# Nanobody substitutions against an actinomycete polyketide cyclase family protein

The target is an Actinomycetes protein annotated as "polyketide cyclase / dehydrase and lipid transport", and the sequence used here may be one domain of it. The site spans part of a helix, the loop leading into it, and neighbouring strands and loops.

Target sequence: MITVDHVAGFPHAPGTVFAVLSDIAGYPAWQSDVLEARVEGPLREGAPVSQVRKVMGRRTELDLTVDDYVPGEQITLRTAPGARPGVTQKYAVRQSGDGCEVEFRLELDGVPRMAEHLVRAQLGKQVPLLFERLGALLEA

Starting nanobody (VHH, 116 residues): QLQLVESGGGLVQAGGSLRLSCTASGSYLVIGWFRQGPGKEREFVAYIIASNGRKYYADSVKGRFTISRDNAKNTLYLQMNSLKSEDTAVYYCAAVDADDVFYAVWGKGTRVTVSS

Co-folded model of the target and the binder:
Amino acid sequence: MITVDHVAGFPHAPGTVFAVLSDIAGYPAWQSDVLEARVEGPLREGAPVSQVRKVMGRRTELDLTVDDYVPGEQITLRTAPGARPGVTQKYAVRQSGDGCEVEFRLELDGVPRMAEHLVRAQLGKQVPLLFERLGALLEA
Amino acid sequence: QLQLVESGGGLVQAGGSLRLSCTASGSYLVIGWFRQGPGKEREFVAYIIASNGRKYYADSVKGRFTISRDNAKNTLYLQMNSLKSEDTAVYYCAAVDADDVFYAVWGKGTRVTVSS
């Protein structure tokens, strides 16, 4: 299993930033590897989510569920236990000065052992760039 | 679709050498060798990263086995020297598709038997 953590600060109110983090259908606007994303019904604990991501040039479809949802503070998107691939995406926001700090964790299961080092290195490079794009989106 | 075809297995005496080949039909991120001995789990042997050519070996084969490739033929090799009876296994070529990091493609395997 691969784990990638990232912390980014933003000069915006926590609620403003969390609104974007929890706008699942809007993910393609700032997550460059997401082609499509949607939530079925209202955003709430247990809500079904689907994402289509481009992973190394290939379309990958993920079926996830909203978990650990605290409006304005945190949201987790998680595949079912035993899913291939197993994916967990965790977002948390807290007040930091006049702005906020976002904590992000990505957990990936199902990456072949011979590819783990390569995938970890690439995600460690790509994840910070996604949060730079989030910052740019928030300034627009 | 990425496909892998192994060859070069056979019967060899302990202390001998054998070279395995694996021809790939397309692009990959990582390609390498695994093996499965009688009644054992499939285990890692060696792999090479396509982009930079870095090679990784299991401790049990380090110094005896050499992984290499011929990019013009899109072919992977495993040179196996100083073979031991413990090296008896079906050897599988495996690759991670350039387009799907979650998906490993496996060959059908080639049998290596090391006689004492």

Numbering runs sequentially along each chain and follows no antibody scheme. All structures and outcomes are computed, so experiments could show different effects on binding.

At the start, binder Val30, Phe34 and Val96 gather around target Met114 on the helix. In CDR3, the binder's third variable loop, Asp99 and Asp100 lie against target Arg58, Val101 meets target Met56, and Phe102 covers a mostly nonpolar patch. Each round modifies the running best and is compared with it.

## The Met114 contact and CDR3

Round 1 makes Tyr47→Phe at the edge of CDR2, and computed binding stays about level. The tyrosine only grazes target Met114, whereas phenylalanine, lacking the hydroxyl, rests against it. The closer contact brings no clear benefit, so the starting design remains the running best.

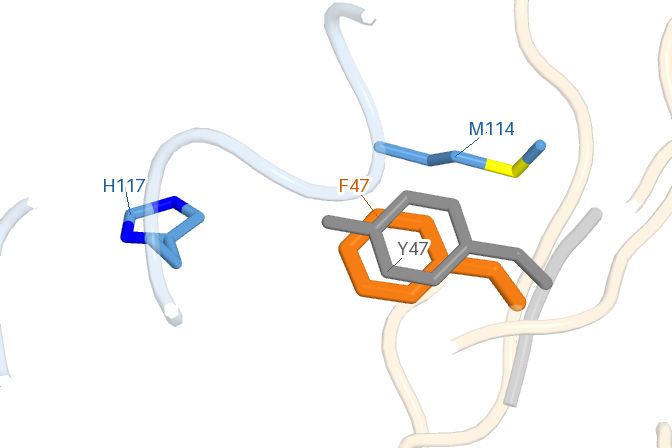
Binder Tyr47→Phe near target Met114 and His117, with the old side chain in gray, the new one in orange and target residues in blue. Only one of the repeated predictions is pictured each time, with dashes for its possible hydrogen bonds; the description keeps to bonds found in a majority of the models.

With Ala98→Leu in round 2, the modelled interface deteriorates. This CDR3 alanine has no lasting contact with the target, yet the leucine variant cannot be placed reliably. The contacts do not explain the loss, and alanine stays.

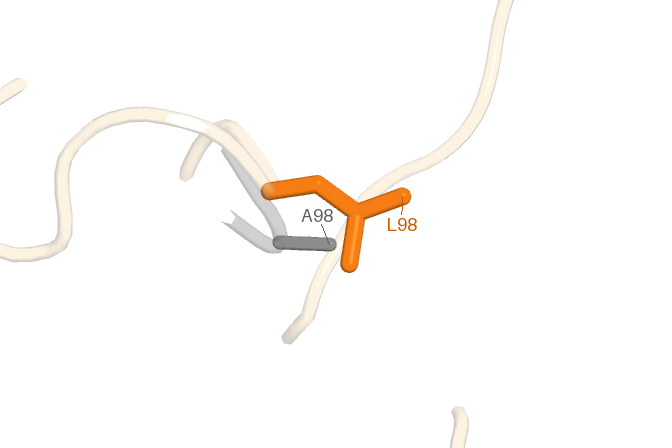
Binder Ala98→Leu, with no target residue near enough to draw.

Round 3 tries Leu29→Ile + Phe102→Asn, and computed binding goes down. Leu29 in CDR1 only brushes target Met56 and Leu118, while Phe102 lies across target Val55, Pro85, Leu108, Gly110 and Val111. The variant has no dependable pose and is dropped. A small polar amide is probably a poor match for that patch, though the two effects cannot be separated.

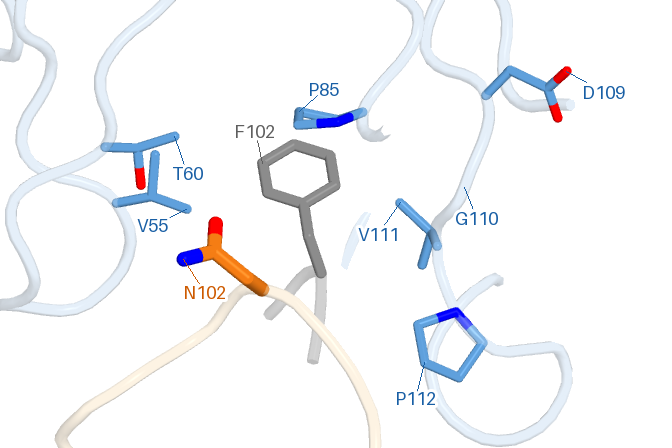
Binder Phe102→Asn, overlaid on the earlier pose, near target Val55, Pro85, Gly110 and Val111.

In round 4, Gly32→Leu + Val96→Ile makes the modelled interface deteriorate. Gly32, just after CDR1, is at the fringe of target Met114, and Val96 in CDR3 fits against target Pro112, Met114 and Ala115. Both substitutions add bulk, so crowding may be why the variant's placement is uncertain. Neither is kept.

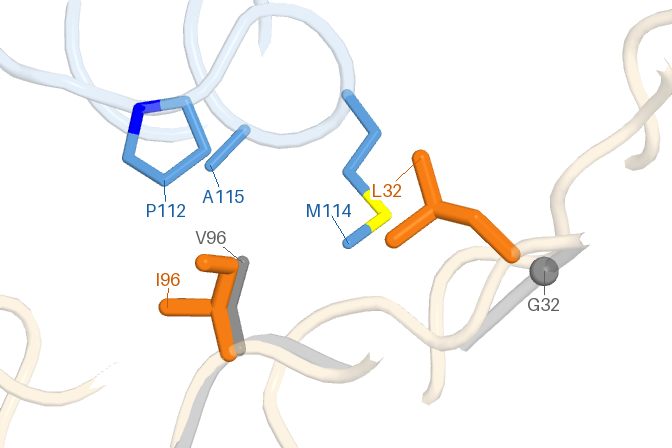
Binder Gly32→Leu + Val96→Ile, overlaid on the earlier pose, with target Pro112, Met114 and Ala115.

Round 5 makes Phe102→Val alone, and computed binding goes down. No convincing bound arrangement emerges, and phenylalanine stays. Valine is nonpolar too, so that property seems insufficient here: a short, branched side chain probably cannot span the target surface from Val55 to Val111 as the ring does.

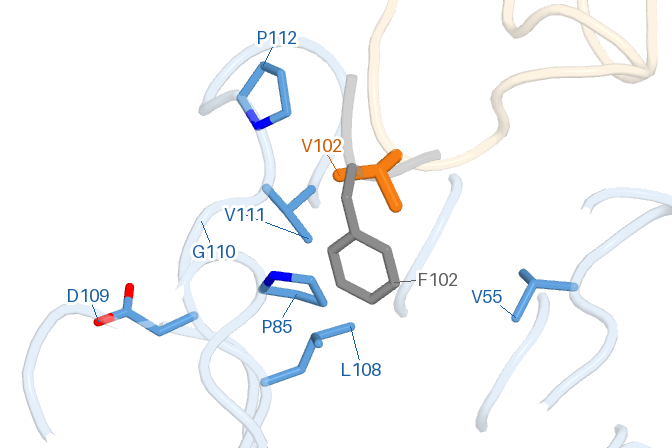
Binder Phe102→Val among target Val55, Pro85, Leu108, Gly110 and Val111.

## Along the target helix

Round 6 combines Tyr56→Phe + Tyr103→Arg, and the modelled interface improves greatly. Tyr56, on the strand leaving CDR2, hardly reaches target His117, but Phe56 sits against it. Losing the hydroxyl may let the rings fit together more closely. Position 103 in CDR3 makes no persistent target contact as either residue. The gain belongs to the pair, and both substitutions enter the running best.

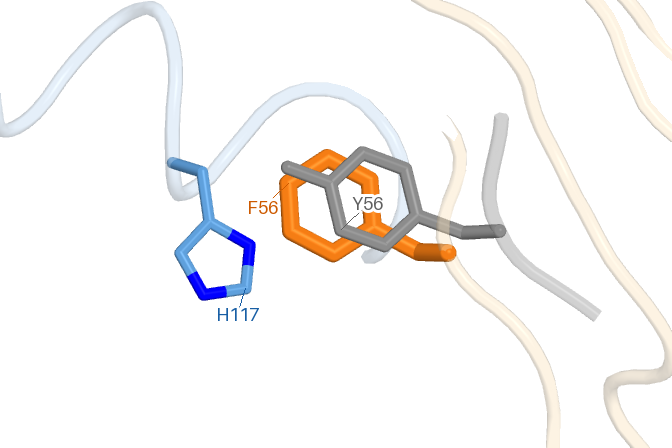
Binder Tyr56→Phe beside target His117.

After Tyr47→Asn + Ala95→Val in round 7, computed binding goes down. In the running best, Tyr47 now rests on target Met114, and asparagine trades that packing for a hydrogen bond to the Met114 backbone. Position 95, at the base of CDR3, skims Met114 before and after. The bond may not repay the loss of the ring, or valine may fit badly. The pair is discarded.

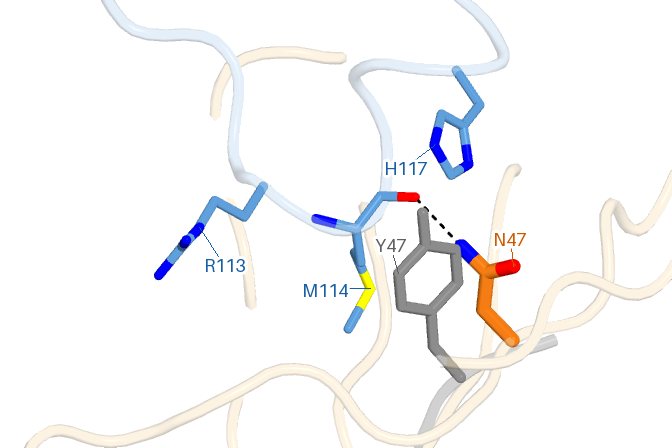
Binder Tyr47→Asn with target Arg113, Met114 and His117.

Round 8 brings Val30→Leu + Ile31→Leu to CDR1, and the modelled interface deteriorates sharply. Leu30 keeps valine's contacts with target Met114 and Ala115, but position 31 loses its faint touch on Met114, and binder Tyr47 no longer packs there either. Even conservative changes of shape seem able to disturb neighbours around this methionine. Val30 and Ile31 stay.

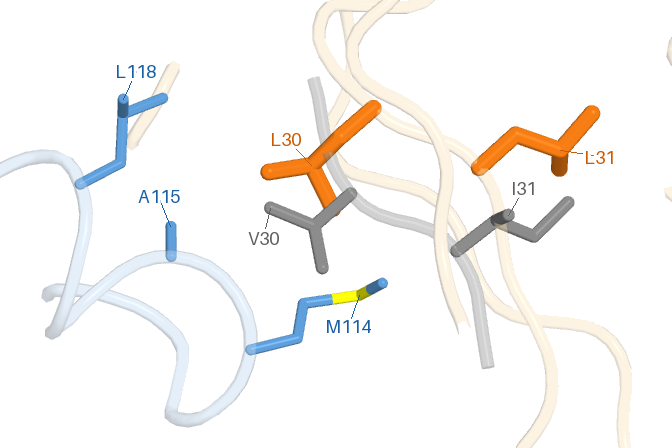
Binder Val30→Leu + Ile31→Leu with target Met114, Ala115 and Leu118.

## The middle and base of CDR3

Val101→His, in round 9, sends computed binding far down. Valine offers target Met56 a compact nonpolar surface, whereas the histidine variant has no trustworthy pose. A larger, more polar ring probably suits this spot poorly, and valine is retained.

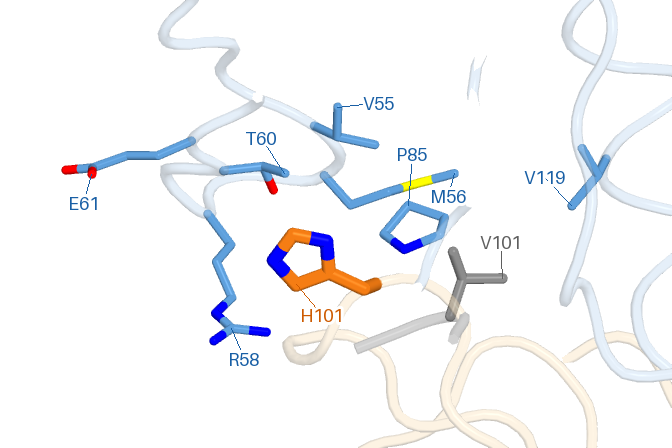
Binder Val101→His with target residues including Val55, Met56 and Arg58.

Round 10 places Ala94→Leu at the start of CDR3, and the modelled interface deteriorates. Alanine scarcely meets target Met114 while leucine presses against it, so the contacts do not account for the result. The extra bulk may strain the base of the loop. The running best is unchanged.

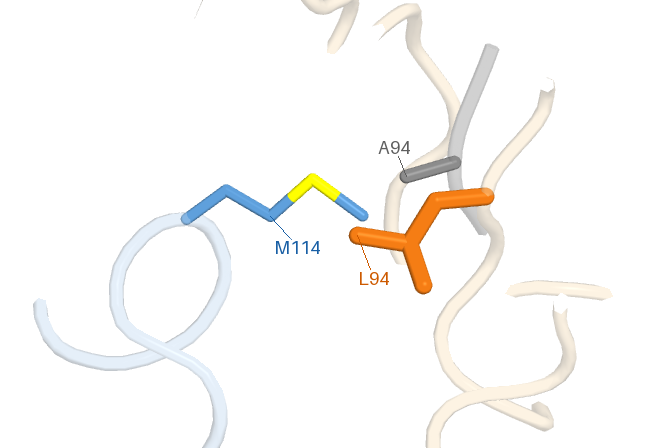
Binder Ala94→Leu next to target Met114.

In round 11, with Ala95→Trp + Phe102→Asp, computed binding goes down steeply. A very large side chain replaces one at the margin of target Met114, and a charge replaces the ring on the nonpolar patch. Burying a carboxylate without a partner is generally costly, but either change could explain why the variant lacks a reliable pose. Both are dropped.

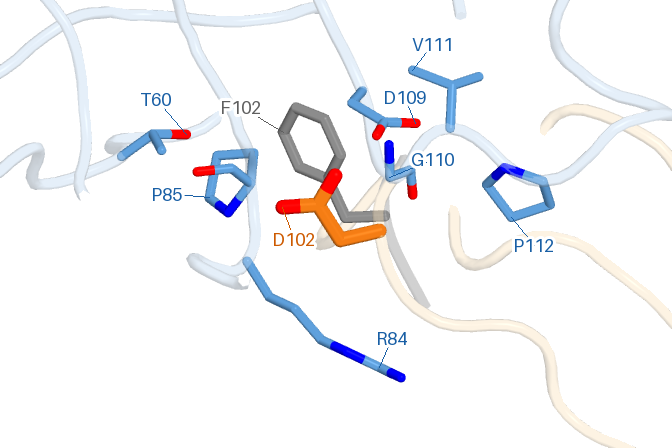
Binder Phe102→Asp, overlaid on the earlier pose, near target Pro85, Asp109, Gly110 and Val111.

Round 12 pairs Val96→Phe + Ala104→Gln, and the modelled interface deteriorates severely. Both original CDR3 residues touch target Pro112, and Val96 also meets target Met114 and Ala115. With both enlarged, the binder cannot be positioned with confidence. The pair is rejected, and this round alone cannot assign the cause.

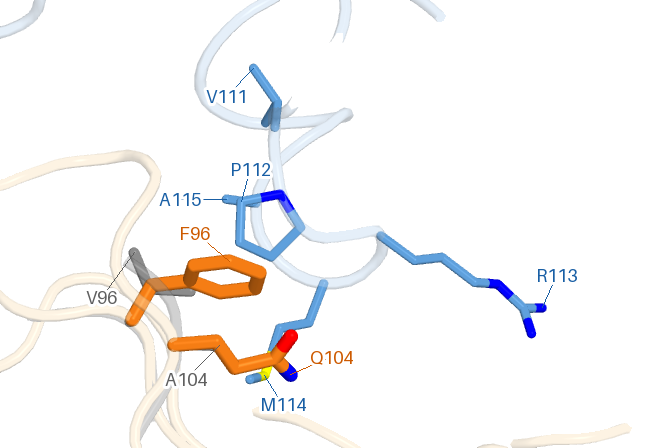
Binder Val96→Phe + Ala104→Gln, overlaid on the earlier pose, with target Val111 through Ala115.

Round 13 makes Ala104→Gln by itself, and computed binding goes up. Glutamine keeps alanine's contact with target Pro112 and extends to Met114, so its longer, flexible side chain plausibly fills unused space. Gln104 joins the running best. This also points to Phe96, alone or in combination with Gln104, as the trouble in round 12.

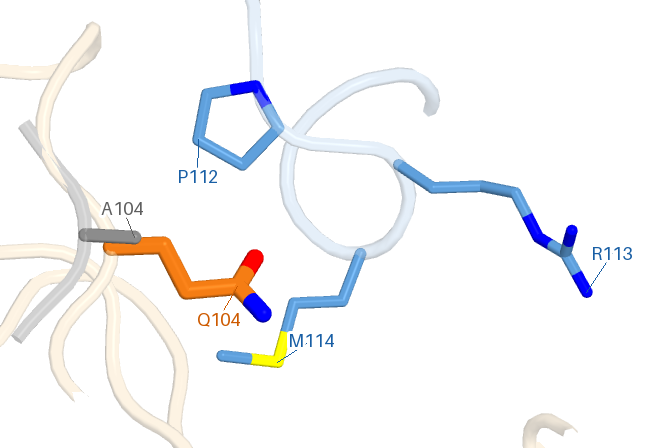
Binder Ala104→Gln with target Pro112, Arg113 and Met114.

## The helix backbone and the Val55 patch

Val30→Thr in round 14 leaves computed binding essentially unchanged. Threonine has nearly the shape of valine and still lies against target Met114. It gains a hydrogen bond to that residue's backbone but gives up the packing on target Ala115. These effects may roughly cancel, and the running best keeps Val30.

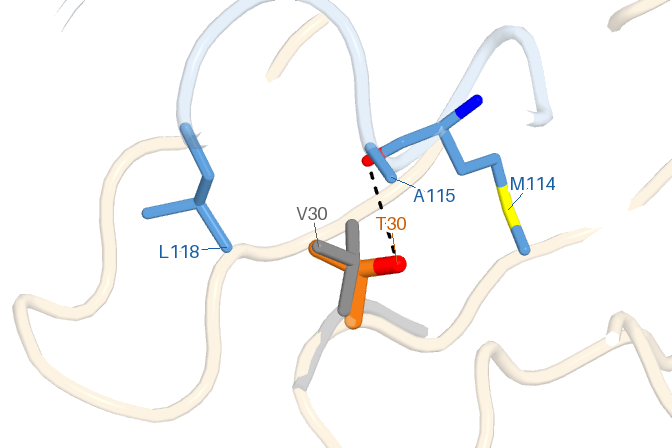
Binder Val30→Thr near target Met114, Ala115 and Leu118.

Round 15 tries Phe102→Met, and the modelled interface deteriorates markedly. Methionine still reaches target Pro85, Gly110 and Val111 but loses Val55 and Leu108. Elsewhere, binder Tyr47 gains a hydrogen bond to target His117, and binder Val30 comes away from target Ala115. A flexible chain apparently cannot stand in for the broad, rigid ring, so Phe102 remains.

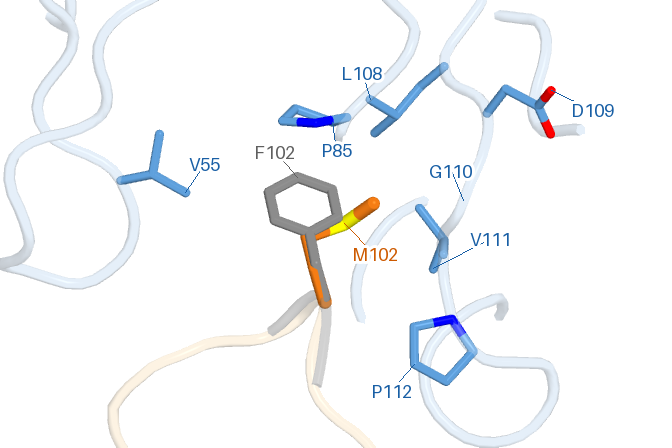
Binder Phe102→Met among target Val55, Pro85, Leu108, Gly110 and Val111.

## The CDR3 flanks, Arg58 and Pro112

When round 16 makes Arg103→Phe, computed binding goes down. Neither side chain holds a steady contact with the target, so the contacts give no explanation. Arginine may help through solvation, loop shape or longer-range electrostatics. It stays, and the result is a reason not to credit round 6 to Phe56 alone.

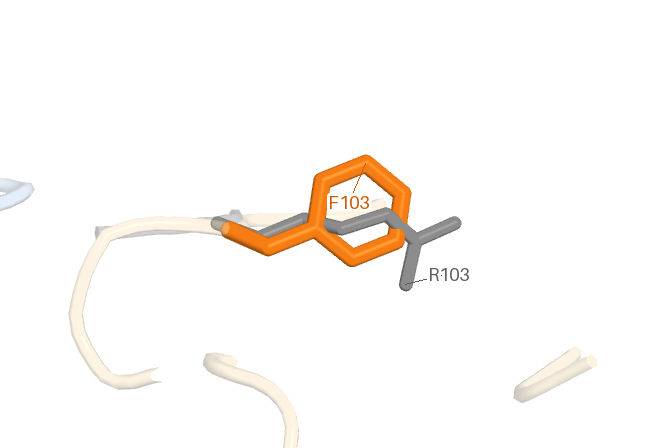
Binder Arg103→Phe, with no target residue within drawing range.

Round 17 introduces Asp100→Asn, and the modelled interface improves. In the running best, the aspartate lies against target Arg58 and forms a salt bridge with it. Asparagine keeps the packing and makes a hydrogen bond instead. A neutral amide costs less to take out of water, and it may also ease repulsion from binder Asp99. Asn100 is carried forward.

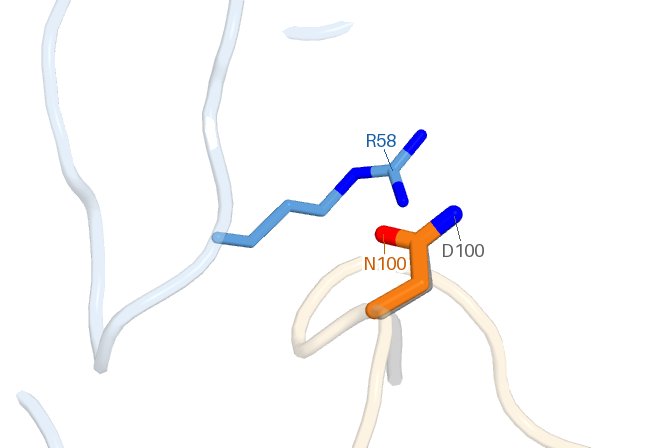
Binder Asp100→Asn beside target Arg58.

With Gln104→Trp in round 18, computed binding goes down by a wide margin. Glutamine lies along target Pro112 and Met114, while the tryptophan variant finds no well-defined pose. Since alanine fits and glutamine does better, the space probably admits a slender chain but not a bulky double ring. Gln104 stays.

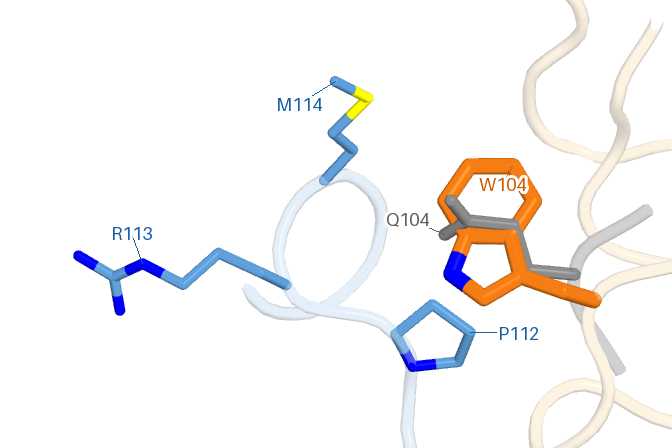
Binder Gln104→Trp with target Pro112, Arg113 and Met114.

## The whole interface

The best design overall comes from round 17 and carries Tyr56→Phe + Asp100→Asn + Tyr103→Arg + Ala104→Gln. Its computed binding is far above that of the start, and its interface is predicted with confidence. It also has binder Ile49 against target Leu118, and a hydrogen bond from the backbone of binder Asp99 to target Arg58.

Final nanobody: QLQLVESGGGLVQAGGSLRLSCTASGSYLVIGWFRQGPGKEREFVAYIIASNGRKFYADSVKGRFTISRDNAKNTLYLQMNSLKSEDTAVYYCAAVDADNVFRQVWGKGTRVTVSS

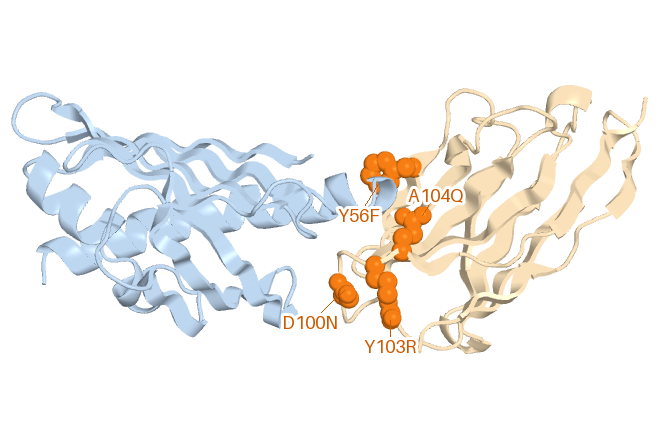
The final complex, with the target in pale blue, the binder in pale orange and the side chains that differ from the start as orange spheres.

The predictions favor a binder that surrounds target Met114 with closely fitted side chains: small branched ones at 30 and 96, aromatic rings at 34 and 47, and a slender glutamine at 104 that also covers target Pro112. On the nonpolar patch around target Val55 and Leu108, they prefer Phe102 to every replacement tried, with compact Val101 next door on target Met56. Opposite target Arg58, neutral Asn100 is favored over aspartate. Phe56 on target His117 is favored together with Arg103, although the arginine has no steady partner.

The changes to avoid, according to the predictions, are removing the ring at 102, putting histidine at 101, tryptophan at 104 or phenylalanine at 103, and adding bulk at 94, 98 and probably 96. An extra contact or backbone hydrogen bond at target Met114 does not by itself raise computed binding, and seems most useful when the surrounding packing stays intact.